Interviewer: The target is a cohesin domain-containing protein from Chloroflexota: MPILATRANNVGSLEFVLVYDPAKLELAQVERGLLSGDALIDSSSPGPGRLWAGIIDINGMDGSGPVAVVKFKVRDNVGGTMPLSLESIYAYDANTLVDILTTTTPGEFSGARLTPLSPIVTFQ

The starting minibinder is: NLLRRFPRFWASDNSFGILLRALKRAGDAARLTDLDPYVDDNGRRRQRVTYIDKDGRERVAVFDENGNEVPQ

Designer: Every structure and binding outcome here is a computed prediction, with no measurement behind it.

Interviewer: Is the binder with Trp10 to Phe, Phe16 to Ser and Leu20 to Arg worse than the starting baseline?

Designer: Yes, it is predicted to be far worse. In the baseline, helix residue Phe16 lies against the target's Trp52, Gly54 and Ile56, and Leu20 against its Ile56, Ile58 and Leu97. Loop residue Trp10 only grazes the target. The variant has no reliable pose, plausibly because polar side chains suit this greasy patch poorly.

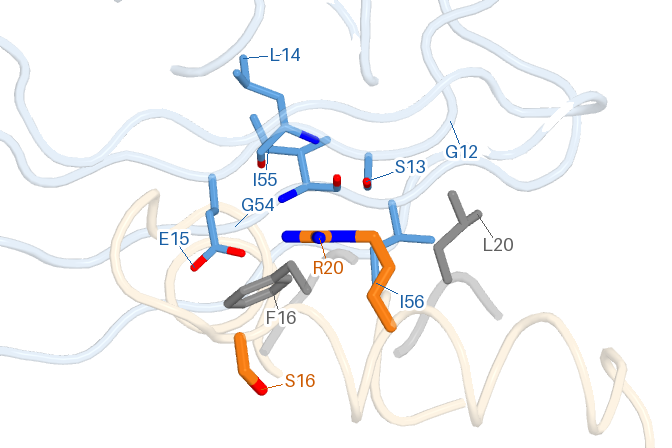
Phe16 to Ser and Leu20 to Arg on the earlier pose, with old side chains gray, new ones orange and target residues, including Glu15 and Ile56, blue. Only one of the repeated predictions is pictured each time, with dashes for its possible hydrogen bonds; only those that persist from model to model count as bonds in the text.

Interviewer: Verdict on Phe16 to Val with Leu20 to His?

Designer: Detrimental, by prediction, with no dependable placement. Valine is hydrophobic but short, and histidine is more polar than leucine, so either may cover that patch less well.

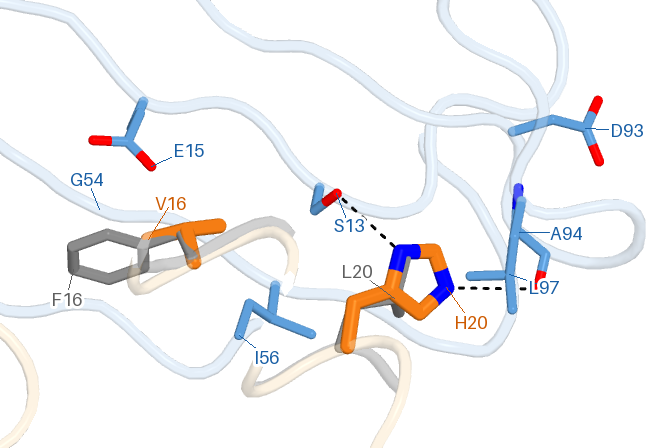
Leu20 to His and Phe16 to Val near target Gly54, Ile56 and Leu97.

Interviewer: Does Trp10 to Leu improve the fit?

Designer: No, modelled binding is about unchanged, so the baseline stays. Tryptophan only brushes the target's Trp52 and leucine makes no lasting contact, suggesting that this ring is dispensable.

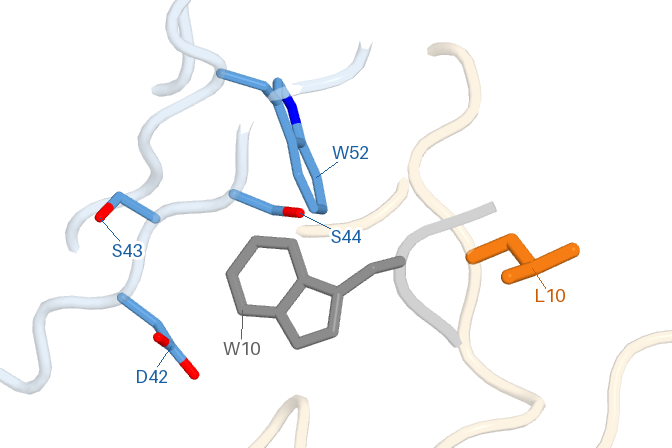
Trp10 to Leu near target Asp42 and Trp52.

Interviewer: Could Asn1 to His, Ala11 to Val and Phe16 to Arg weaken the interaction?

Designer: Yes, they are expected to weaken it. Loop residues Asn1 and Ala11 hardly reach the target, so a charge in Phe16's largely nonpolar seat is the likeliest cause, though the pose is uncertain.

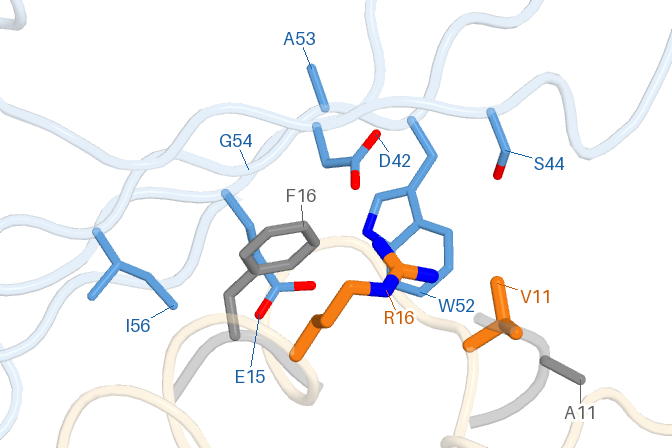
Phe16 to Arg and Ala11 to Val on the earlier pose, near target Asp42, Trp52 and Ile56.

Interviewer: Were the binder to carry Trp10 to Leu, Ile18 to Lys and Leu20 to Lys, how would it fare?

Designer: Worse than the baseline in the prediction, with no clear pose. Leu10 is neutral alone, and helix residue Ile18 has no stable target contact. Lys20 may forfeit leucine's hydrophobic packing, although Lys18 could also unsettle the fold.

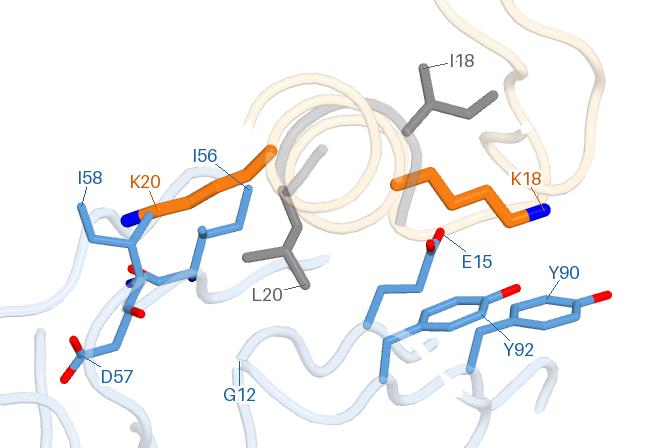
Leu20 to Lys and Ile18 to Lys on the earlier pose, near target Ile56, Ile58 and Tyr92.

Interviewer: What does Asn1 to Gln do to affinity?

Designer: It raises predicted affinity and sets a new baseline. Asn1 skims the target's Asp42 and Gln1 holds no contact, so local chemistry doesn't explain it. The pose shifts: Ser15 gains a hydrogen bond to target Glu15, Phe16 reaches target Ile55, and Ala30's backbone bonds to target Asn59. Leu2, Leu3 and Ser15 each lose a contact.

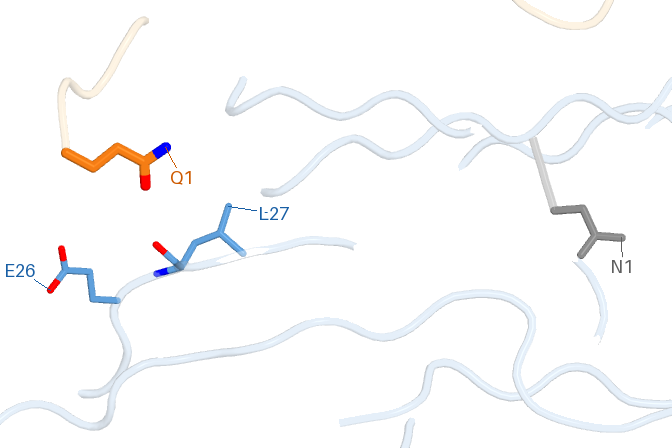
Asn1 to Gln, with the old binder laid onto the new pose and target Glu26 and Leu27 drawn.

Interviewer: Is the variant with Arg8 to His, Lys24 to Gly and Leu32 to Met a poorer binder?

Designer: Yes, far poorer as modelled, with no settled pose. Loop residue Arg8 has no regular target partner, but Lys24 hydrogen-bonds to the backbone of target Ile58 and Ala94, and strand residue Leu32 meets target Leu40, Ile56 and Ile58. Glycine lacks lysine's reach and may loosen the helix.

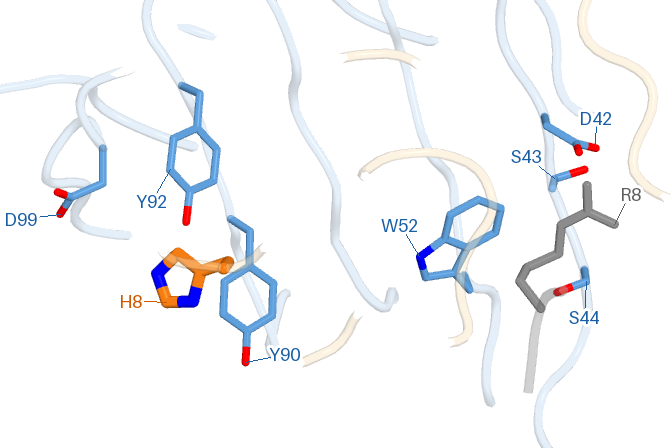
Arg8 to His on the earlier pose, with target Asp42, Trp52 and Tyr90.

Interviewer: Your verdict on Trp10 to Phe with Asp36 to Glu?

Designer: Strongly detrimental, as computed. Phe10 now rests against target Trp52, while strand position 36 stays off the interface. The pose shifts, and although the helix gains contacts, Asp13 loses its hydrogen bond and packing with target Tyr90, and Ser15 a bond to target Glu15. Those losses may outweigh the gains.

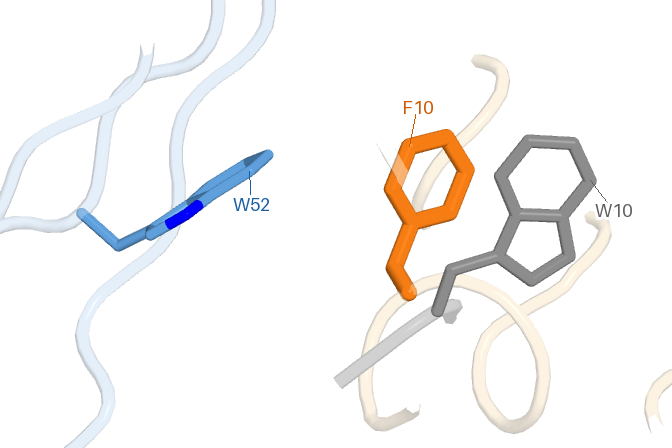
Trp10 to Phe beside target Trp52.

Interviewer: Do Phe16 to Met and Pro37 to Ser improve complementarity?

Designer: No, predicted binding worsens. Methionine keeps the ring's contacts except target Ile55, and strand position 37 loses a faint touch on target Asp42. The shifted pose also costs the bonds Ser15 and Ala30 gained with Gln1, which may contribute.

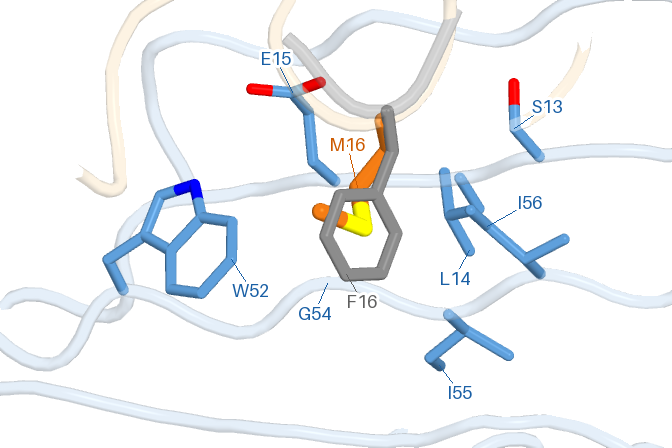
Phe16 to Met near target Trp52, Ile55 and Ile56.

Interviewer: Could Phe6 to Tyr, Arg8 to Met and Leu19 to Met weaken binding?

Designer: Yes, a large loss is predicted. The two loop positions have little or no target contact before or after, and Met19 keeps leucine's contact with target Ile56. Leu20 loses that same partner, and Ser15 a bond to target Glu15, but this hardly explains so large a drop.

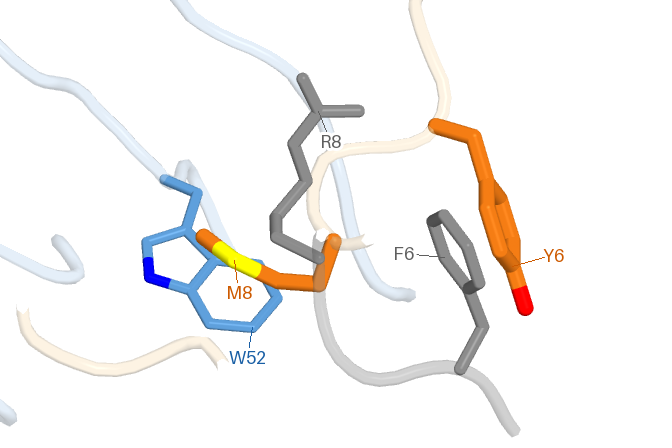
Phe6 to Tyr and Arg8 to Met near target Trp52, with the old binder laid onto the new pose.

Interviewer: How would the binder fare with Ser15 to Ala, Lys24 to Arg and Leu32 to Tyr?

Designer: It is expected to fare far worse, and its placement is unclear. Alanine lacks the hydroxyl that Ser15 offers target Glu15, while bulkier arginine and tyrosine may crowd target Ile58, which both original residues touch.

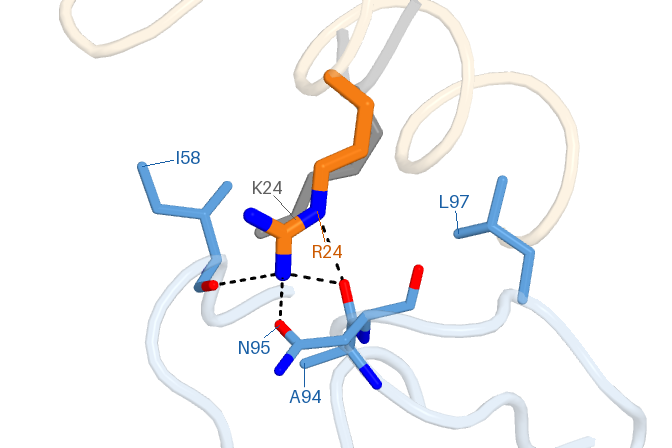
Lys24 to Arg near target Ile58, Ala94 and Leu97.

Interviewer: What do Arg8 to Glu, Leu19 to Phe, Lys24 to Glu and Leu35 to Ile do to affinity?

Designer: They sharply lower computed affinity, leaving no trustworthy pose. Glutamate cannot donate lysine's hydrogen bonds to the target backbone. Reshaping Leu19 and Leu35 might also disturb their packing on target Ile56 and Leu40, respectively.

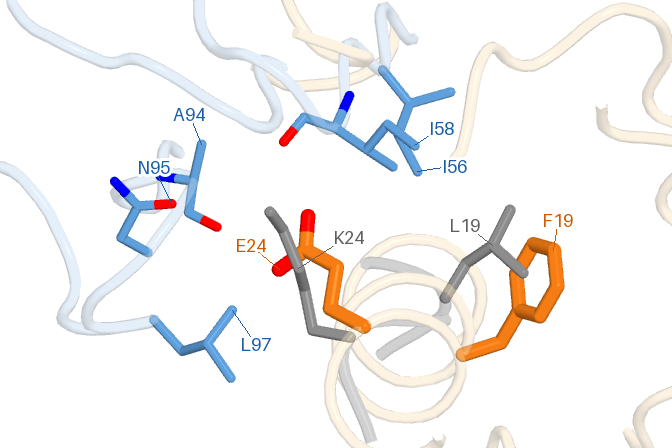
Lys24 to Glu and Leu19 to Phe on the earlier pose, near target Ile56, Ile58 and Ala94.

Interviewer: Is binding worse with Trp10 to Phe, Phe16 to Met and Ala29 to Val?

Designer: No, it is predicted to be better, and this becomes the baseline. Loop residue Val29 presses against target Ile58, which alanine only grazed. Met16 still covers target Trp52, Gly54 and Ile56, Phe10 stays clear, and Arg21 gains target Tyr92. Added packing may offset the hydrogen bonds lost by Asp13 and Ser15. Phe10 and Met16 both appear in losing rounds, so context seems to matter.

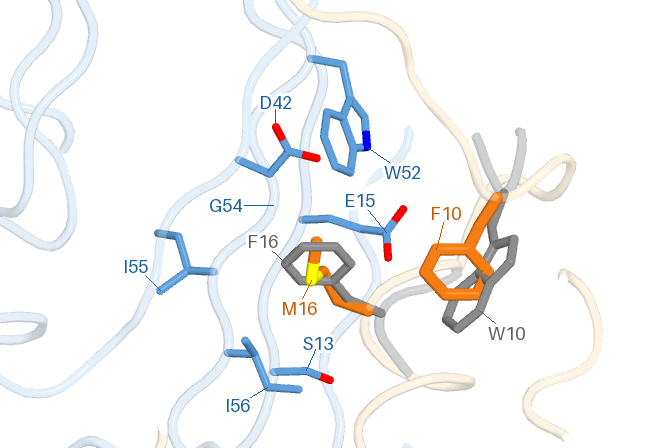
Phe16 to Met and Trp10 to Phe near target Trp52, Gly54 and Ile56.

Interviewer: Verdict on Ser15 to Ala, Leu20 to Tyr and Asp34 to Leu?

Designer: Highly detrimental in the model, with no convincing pose. Ser15 now bonds only through its backbone, and strand residue Asp34 scarcely meets target Leu40. Suspicion falls on tyrosine, probably too large for Leu20's niche beside target Gly12, Ile56 and Leu97.

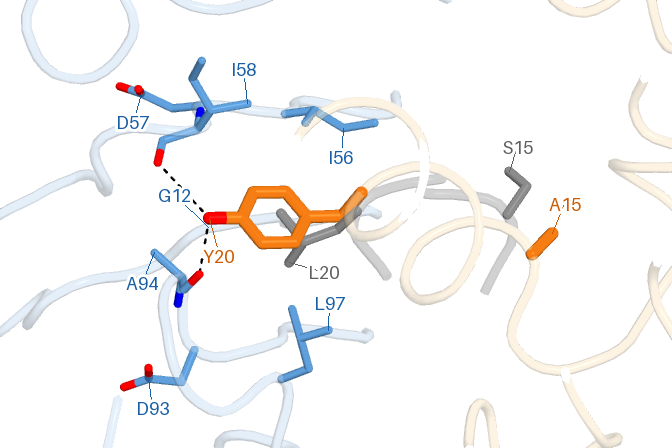
Leu20 to Tyr and Ser15 to Ala, with target Gly12, Ile56 and Leu97.

Interviewer: Do Asp13 to Arg and Ala26 to Gln improve the fit?

Designer: Yes, modelled binding improves, and both carry forward. Loop residue Arg13 leans on target Tyr90 as aspartate did, and helix position 26 remains out of contact. The pose shifts, and Arg21 leaves target Tyr92. A positive charge may suit the target's nearby Glu15, but no new contact confirms that.

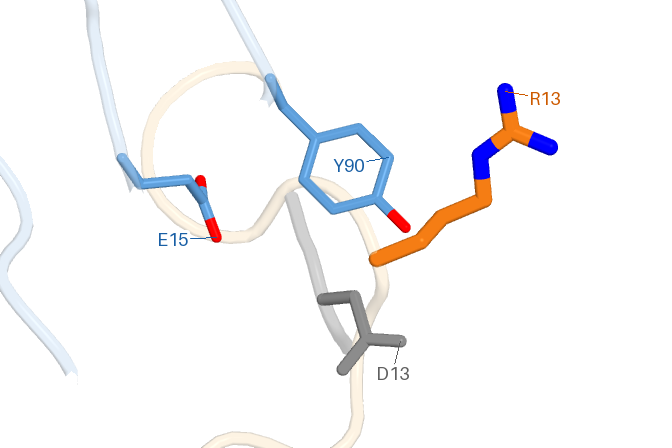
Asp13 to Arg near target Glu15 and Tyr90.

Interviewer: Could Ser15 to Ala, Val29 to Ala, Pro37 to Ser and Val60 to Thr weaken the interaction?

Designer: Unlikely; they are predicted to strengthen it, and all are kept. Ala15 retains the backbone bond to target Glu15, and Ser37 hydrogen-bonds to target Asp42, which proline only brushed. Ala29 largely releases target Ile58 while Leu32 regains it, and strand position 60 stays off the interface. The new bond may help, though no change is isolated and Ser37 lacks it in its earlier round.

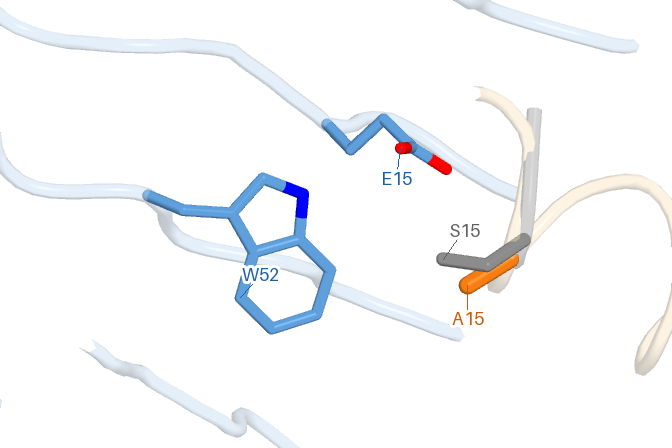
Ser15 to Ala near target Glu15 and Trp52.

Interviewer: Which design is best overall?

Designer: That last one, predicted to bind far better than the start, with a confidently modelled interface. It carries Gln1, Phe10, Arg13, Ala15, Met16, Gln26, Ser37 and Thr60: QLLRRFPRFFASRNAMGILLRALKRQGDAARLTDLDSYVDDNGRRRQRVTYIDKDGRERTAVFDENGNEVPQ

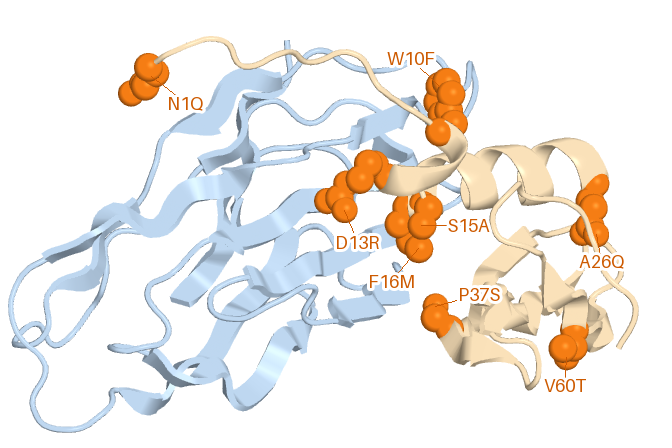
The whole final complex, with the target pale blue, the binder pale orange and side chains that differ from the start as orange spheres.

Interviewer: What does this target want from a binder?

Designer: The predictions favor a hydrophobic helix face over the target's Trp52, Ile56, Ile58 and Leu97: phenylalanine or, in a suitable context, methionine at binder position 16, and leucines at 19, 20 and 23. The binder's Leu32 and Leu35 extend that cover to target Leu40.

Around it, they favor Lys24 bonding to the target backbone, Arg13 and Asn14 against the target's tyrosines, and Ser37 reaching target Asp42. Position 15 can be small, since its backbone holds target Glu15.

They disfavor designs with short or charged residues at 16, charged or aromatic residues at 20, or replacements for Lys24 and Leu32, although each warning rests on changes made in combination.